Biochemist: The target is a bacterial methylated-DNA–protein-cysteine S-methyltransferase: MTAFSERVYNCVRRVPRGRIINYGSVAALVGEPRAARGVGYALSHLPPGTDVPWWRVVNRRGAISTSRFNGLAQRQRAILESEGVEFDAEGEASWERFGWDPHA

The starting binder is a nanobody: QVQLQESGGGLVQPGGSLRLSCAASGFNIKYFYMSWVRQAPGEGREWVSYIDGLDDTTYYADSVKGRFTIARDNVKNTLYLLMDSLKSDDTAVYYCARSPNPPVSTSGLRGIDVWGQGTQVTVSS

Computed backbone of the complex, before any changes:
């Protein structure tokens, strides 16, 4: 497990229930603003039994990234909806309503 | 809004059988890991079984393997525990639980974000 991945996991642990952040914002917060794909990679390699709330990370549009594992996308949506996040007809959550501001 | 409600507990003789049910509301059990956890009198909570709602992968604690079966009905949004060959040390309050991540023995019960109220199972002659 790399130091970058640990910084990603620690950052994502800070995202509260019912709030979302995008991959690029996580990358910027951990000091690697160009590493959004690296954030995605770190989150796809979480160890079993993790407490990292990976489901709270979405793309810049506030949408769940398309995946070949449709069940995983549906799982992520179901978890977020159970936390009170709402998605519109385009599958996007409002950043104004649900975005996490780490500086507030 | 998100709730789990257990039922089906009761008094049973050793060697007997019970089926526990857990009705879920406010979410779809298909997209979560669903677990049974029990707590015997004077003991801590013991993980019993879980099912991955997406692929039906099941796991059992060694103490119940071969005797208990976890199952689900996605249409009724209900989780089940079928308990056979019951013994006195199965006496406990049985809880239904939800987690967004797979529970593993090393993480114990840490990943559980929703608990039911519990249903009492008593095995005595």
């Amino acid at each position: 497990m790399t130091a970058f991945s640990e910084r990603v996991y620690n950052c994502v642990r800070r995202v509260p229930r019912g709030r979302i952040i995008n991959y690029g914002s996580v990358a910027a917060l951990v000091g690697e603003p160009r590493a959004a794909r690296g954030v995605g990679y770190a989150l796809s390699h979480l160890p079993p039994g993790t407490d990292v709330p990976w489901w709270r990370v979405v793309n810049r549009r506030g949408a769940i990234s398309t995946s070949r594992f449709n069940g995983l996308a549906q799982r992520q949506r179901a978890i977020l909806e159970s936390e009170g996040v709402e998605f519109d007809a385009e599958g996007e959550a409002s950043w104004e309503r649900f975005g996490w501001d780490p500086h507030a | 809004q998100v709730q789990l409600q257990e039922s089906g507990g009761g008094l049973v003789q050793p060697g007997g059988s019970l089926r526990l049910s857990c009705a879920a509301s406010g979410f779809n059990i298909k997209y979560f890991y669903m677990s049974w956890v029990r707590q015997a009198p004077g003991e801590g909570r013991e993980w019993v079984s879980y099912i991955d709602g997406l692929d039906d992968t099941t796991y059992y604690a060694d103490s119940v393997k071969g005797r208990f079966t976890i199952a689900r009905d996605n249409v009724k949004n209900t989780l089940y525990l079928l308990m056979d060959s019951l013994k006195s040390d199965d006496t406990a309050v049985y809880y239904c639980a939800r987690s967004p991540n797979p529970p593993v023995s090393t993480s114990g019960l840490r990943g559980i974000d929703v608990w039911g109220q519990g249903t009492q199972v008593t095995v005595s002659s």

With each chain numbered sequentially, rather than by an antibody scheme, how does the binder sit?

Structural biologist: All the structures and outcomes here are computed predictions about the interface, not measurements. The binder's CDR1 and CDR2 loops gather around target R75, on a helix. Binder D52 forms a salt bridge with it, Y33 and the backbone of Y31 hydrogen-bond to it, and L54 lies against it. CDR3 covers target W55 and I79 and reaches the target loop from P48 to T50.

Biochemist: That is our reference, the design to beat. What happens with F32K and P100L together?

Structural biologist: Binder F32 rests against target A78 and I79, and binder P100 against target W55 and I79. The pair ranks lower, with no reliable placement on the target. A charge on this nonpolar patch could be costly, but this step cannot separate the edits.

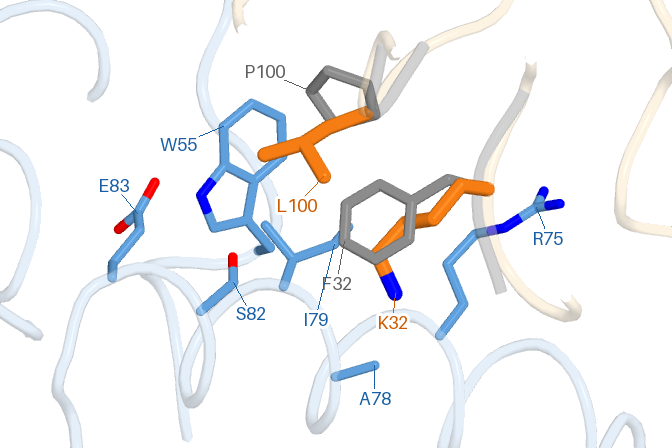
F32K and P100L laid onto the reference pose near target W55, A78 and I79, with old side chains gray, new ones orange and target residues blue. Each close-up shows one of several predicted models, with close polar atoms joined by dashes; some don't hold up in repeat predictions, and the text doesn't count them.

Biochemist: What about P100W alone?

Structural biologist: Tryptophan replaces the proline touching target W55 and I79, and the design scores below the reference. Its position is uncertain; the double ring may be too bulky here.

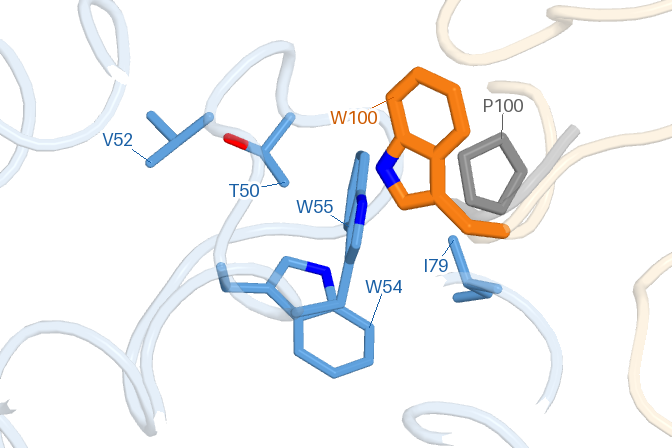
P100W with target W54, W55 and I79.

Biochemist: And Y31R, in CDR1?

Structural biologist: Binder Y31 lies along target Q74, R75 and A78 and hydrogen-bonds to Q74. Arginine ranks lower, leaving no dependable picture of the complex. It probably sacrifices the ring's packing while bringing positive charge near target R75.

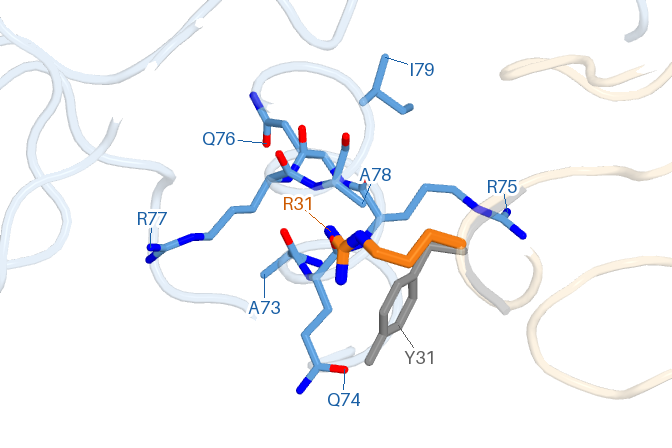
Y31R laid onto the reference pose beside target Q74, R75 and A78.

Biochemist: How does T58K fare?

Structural biologist: Binder T58, in CDR2, has no consistent contact with the target. The result is about level, so the reference stays. Lysine finds no partner either, which likely explains the indifference, although binder N101 picks up packing against target T50.

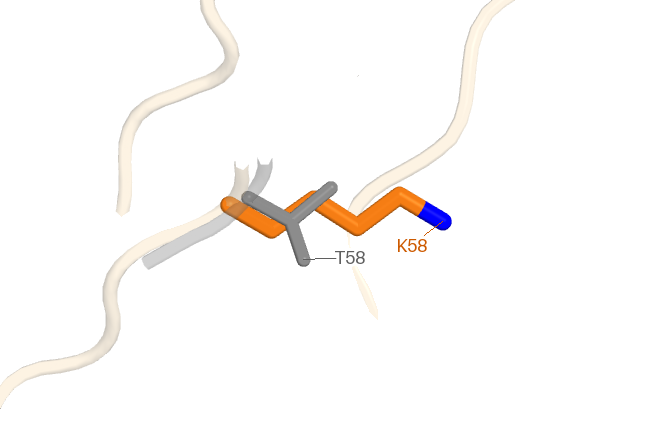
T58K, with no target residue near enough to draw.

Biochemist: Suppose CDR3 takes N101D and V104I.

Structural biologist: Binder N101 hydrogen-bonds to target W54 and the backbone of T50, while binder V104 touches target P48 and G49. This variant scores below the reference and cannot be placed with confidence. Aspartate lacks the amide that lets asparagine donate a hydrogen bond, a plausible cause, though either edit could be responsible.

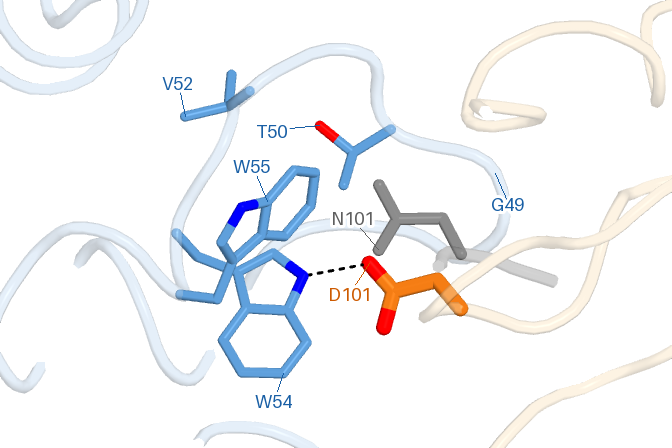
N101D among target T50, V52 and W54.

Biochemist: What does F32M do?

Structural biologist: It replaces the ring lying against target A78 and I79, and the ranking hardly moves, so it is not kept. Methionine retains the I79 contact, binder N101 gains packing with target T50, and binder P102 gains a backbone hydrogen bond to target G49. A nonpolar side chain seems sufficient here, even without a ring.

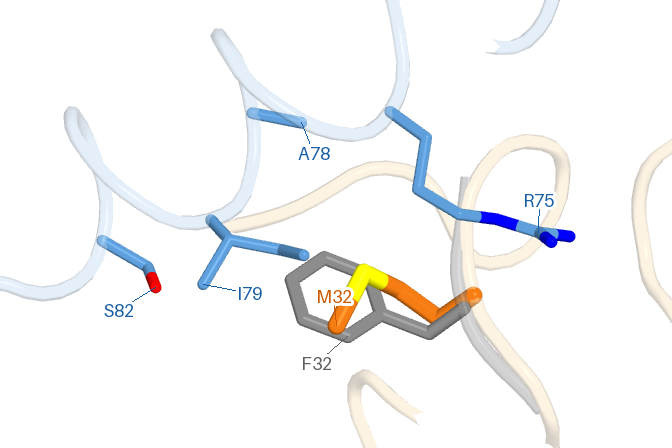
F32M beside target A78, I79 and S82.

Biochemist: And Y31K?

Structural biologist: This removes the tyrosine spanning target Q74, R75 and A78. The design ranks lower, with no trustworthy pose. As with arginine, a flexible positive side chain seems a poor substitute for a ring beside target R75.

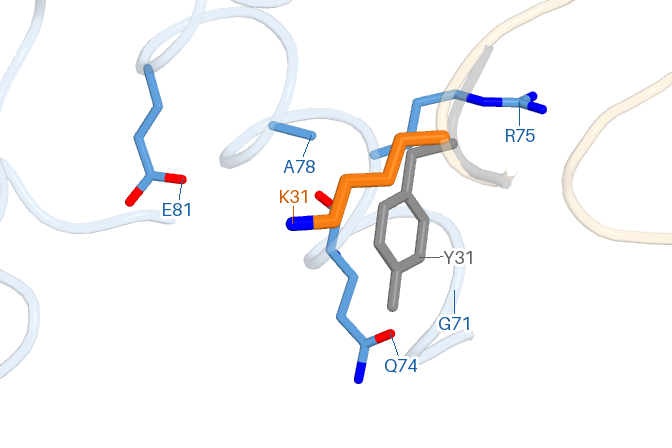
Y31K laid onto the reference pose near target Q74, R75 and A78.

Biochemist: What comes of G53Y, in CDR2?

Structural biologist: Binder G53 only grazes target R75. Tyrosine scores below it, and the binding arrangement becomes uncertain. A large ring may crowd its binder neighbours D52 and L54, which both engage that arginine.

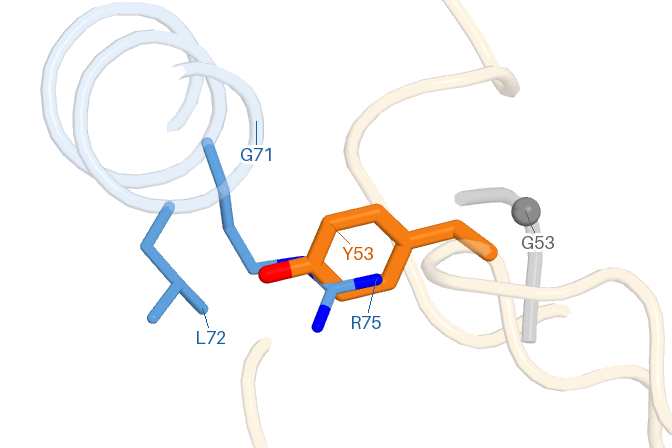
G53Y laid onto the reference pose near target G71, L72 and R75.

Biochemist: How about Y31D with L54H?

Structural biologist: Binder Y31 covers target Q74, R75 and A78, and binder L54 touches target G71 and R75. Together the edits rank lower, and no new contacts can be trusted. Aspartate might complement the arginine's charge, but the pair probably gives up useful nonpolar packing. Their separate effects are unknown.

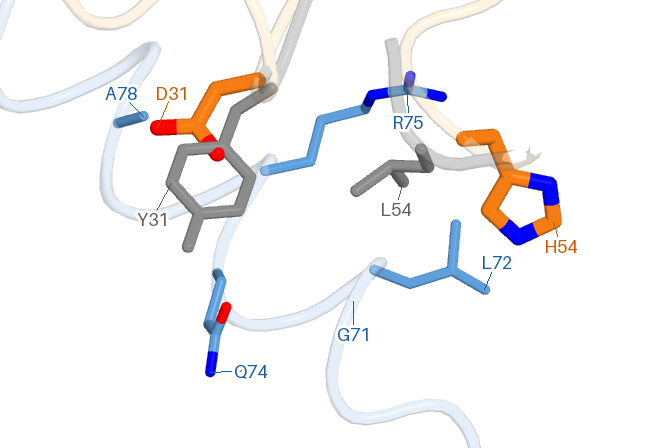
Y31D and L54H laid onto the reference pose around target G71, Q74 and R75.

Biochemist: What about P100L alone?

Structural biologist: The proline against target W55 and I79 becomes leucine, and the design ranks higher, becoming the reference. Leucine keeps those partners. Binder L54 now reaches target L72, binder N101 rests against target T50, and binder P102 makes a backbone hydrogen bond with target G49, while binder R98 loses its hydrogen bond to target S82. Leucine may fill the patch better than proline without tryptophan's bulk. This also points to F32K as the liability in the first step.

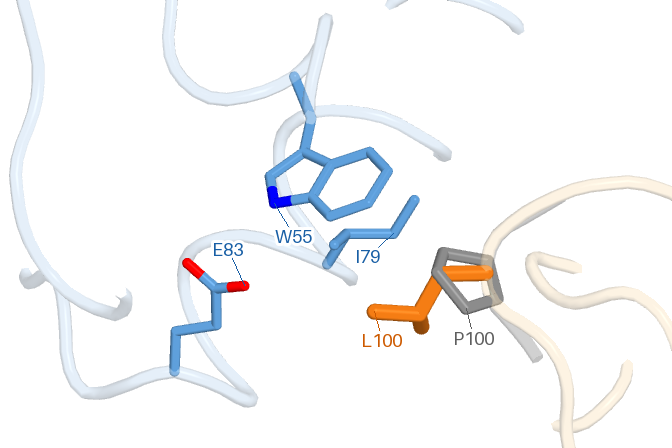
P100L with target W55, I79 and E83.

Biochemist: On that background, what do P102S and G111L do?

Structural biologist: Binder P102 has its backbone bond to target G49, while binder G111 has no regular partner. The pair scores above the reference, and both edits carry forward. Serine preserves the backbone bond, leucine lies across target G49, T50 and D51, and binder R110 gains a salt bridge to target D51. Broader coverage of this loop probably helps, though neither edit can be credited alone.

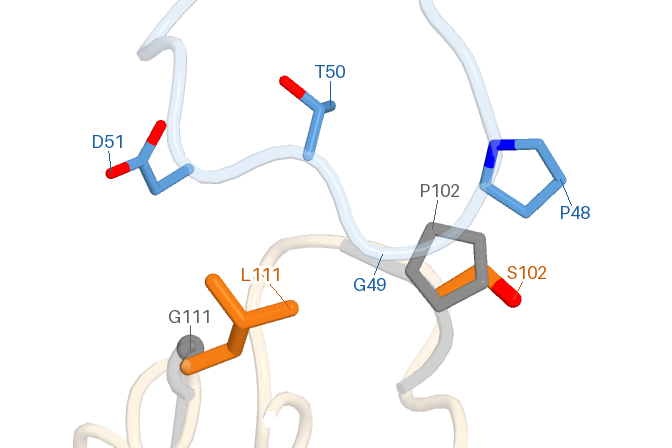
P102S and G111L along target P48, G49, T50 and D51.

Biochemist: And Y59I with G108S?

Structural biologist: Neither binder Y59, in CDR2, nor G108, in CDR3, consistently touches the target. The variant ranks higher and becomes the reference. Isoleucine makes no lasting contact and serine merely brushes target G49, so the contacts do not explain the gain.

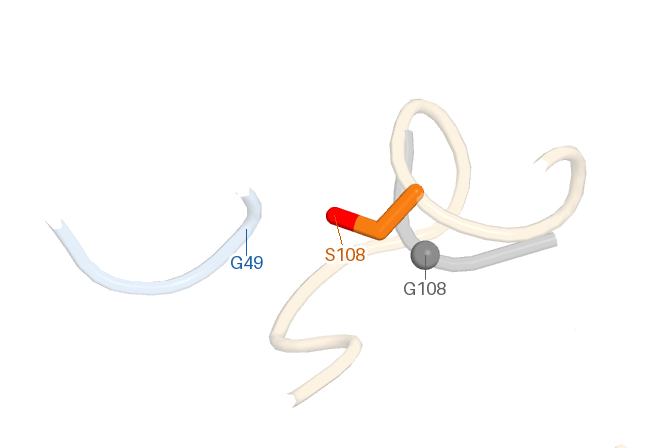
G108S near target G49.

Biochemist: What follows from T106N?

Structural biologist: Binder T106 sits in CDR3 without a stable target contact. The edit scores far below the reference. Asparagine has no partner either, but contacts present in the reference disappear: binder F32, L54 and N101 lose packing with target S82, L72 and T50, respectively. A change in loop shape may shift the whole binder.

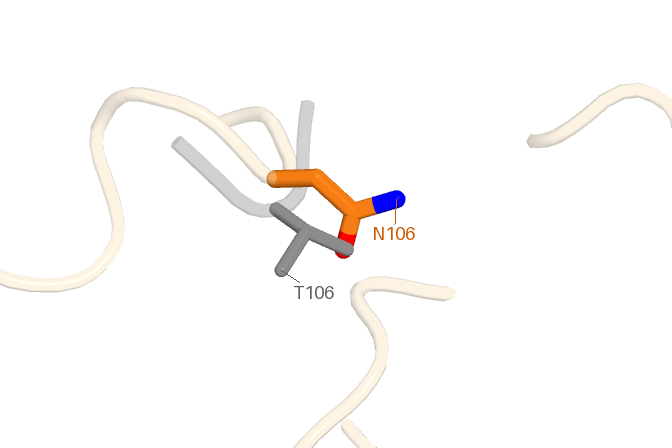
T106N, with the old binder laid onto the new pose and no target residue near enough to draw.

Biochemist: How does R110G compare?

Structural biologist: In the current reference, binder R110 no longer holds a steady target contact, despite its earlier salt bridge. Glycine ranks far lower. It makes no contact itself, while binder V104 loses target P48 and binder L111 loses target T50. Glycine's flexibility may loosen CDR3, though that explanation is indirect.

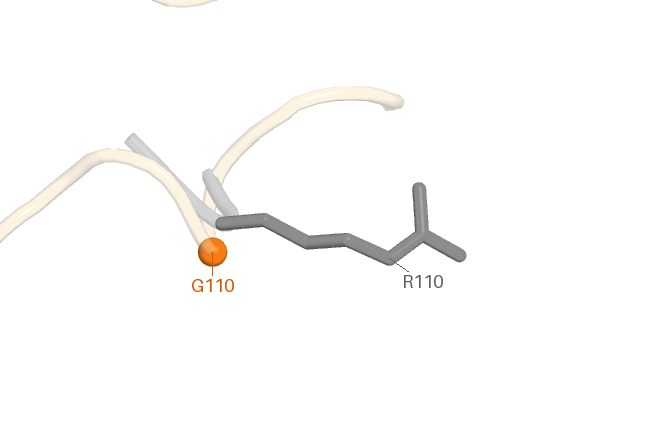
R110G, with the old binder laid onto the new pose and no target residue within drawing range.

Biochemist: What about S102F?

Structural biologist: Binder S102 bonds to target G49, backbone to backbone. Phenylalanine scores below it, so serine stays. The bond survives and the ring meets target P48, but binder L111 loses its packing with target T50. The added bulk may disturb the neighbouring fit.

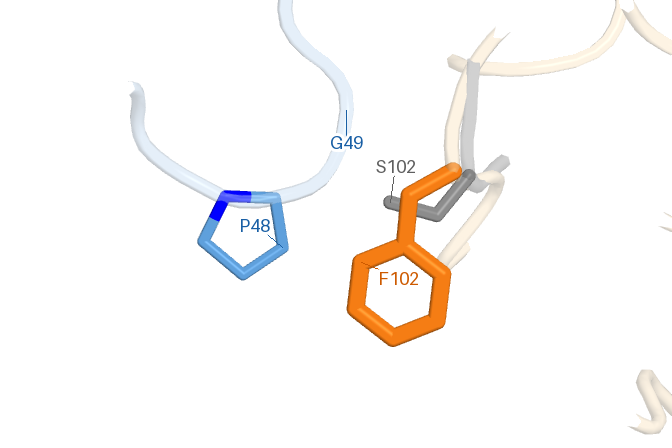
S102F beside target P48 and G49.

Biochemist: And V104I by itself?

Structural biologist: Binder V104 now rests against target P48 only. With isoleucine the design ranks higher and takes over as the reference. The longer side chain reaches both target P48 and G49, apparently outweighing the loss of binder Y31's hydrogen bond to target Q74 and binder L54's contact with target L72. That casts suspicion on N101D in the earlier pair, although the background differs.

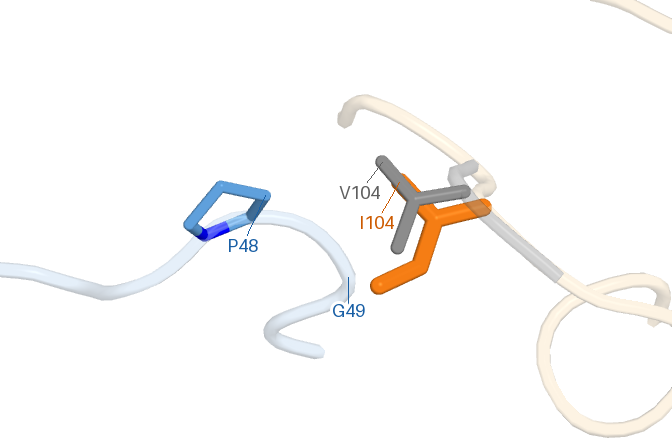
V104I beside target P48 and G49.

Biochemist: What happens with L100W and S102H?

Structural biologist: Binder L100 nestles against target W55, I79 and E83, and binder S102 hydrogen-bonds to the backbone of target G49 through both backbone and side chain. The pair scores far below the reference and is dropped. No reliable pose emerges. Crowding would fit the earlier results for large rings at both positions, but the blame cannot be divided.

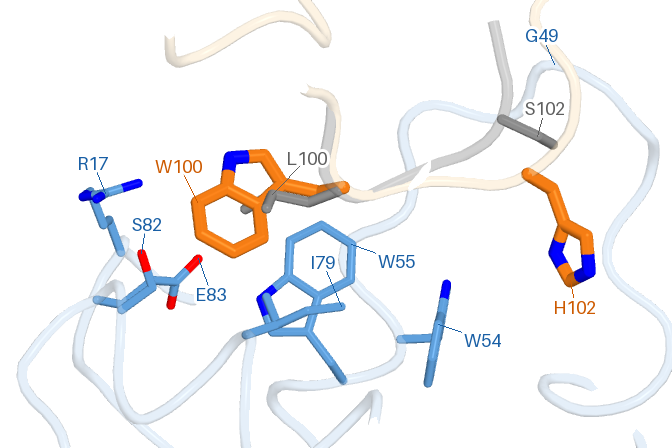
L100W and S102H with target G49, W55, I79 and E83.

Biochemist: Which design comes out best overall?

Structural biologist: The one carrying Y59I, P100L, P102S, V104I, G108S and G111L: QVQLQESGGGLVQPGGSLRLSCAASGFNIKYFYMSWVRQAPGEGREWVSYIDGLDDTTIYADSVKGRFTIARDNVKNTLYLLMDSLKSDDTAVYYCARSLNSPISTSSLRLIDVWGQGTQVTVSS

It ranks far higher than the start, and its predicted interface is moderately confident. Whether it really binds is unknown.

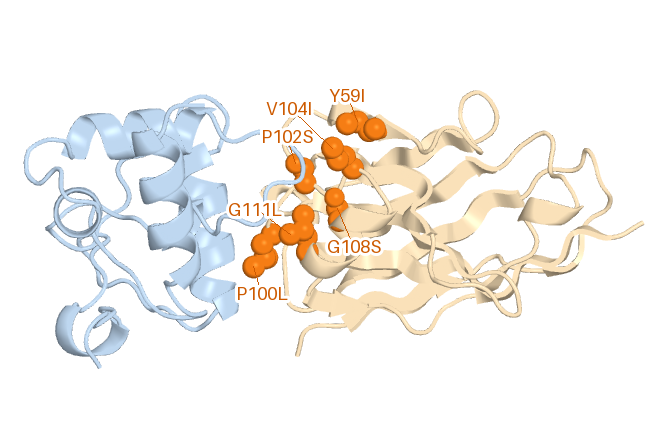
The whole final complex, with the target pale blue, the binder pale orange and side chains that differ from the start as orange spheres.

Biochemist: So what does this target want from a binder?

Structural biologist: The predictions favor enclosing target R75 with binder Y31, Y33, L54 and the negative D52, though Y33 and D52 are never varied. Binder position 32 suits a nonpolar side chain, phenylalanine or methionine, against target I79. In CDR3, they favor leucine at 100 against target W55 and I79, and probably asparagine at 101 for hydrogen bonds to target W54 and the nearby backbone. The target loop from P48 to D51 is best covered by binder I104, along with the small, polar S102 and nonpolar L111, which arrive as a pair.

They disfavor charged replacements at binder position 31, probably lysine at 32, and large rings at 53, 100 and 102. They also favor keeping binder T106 and R110, which may support the shape of CDR3 even without steadily touching the target.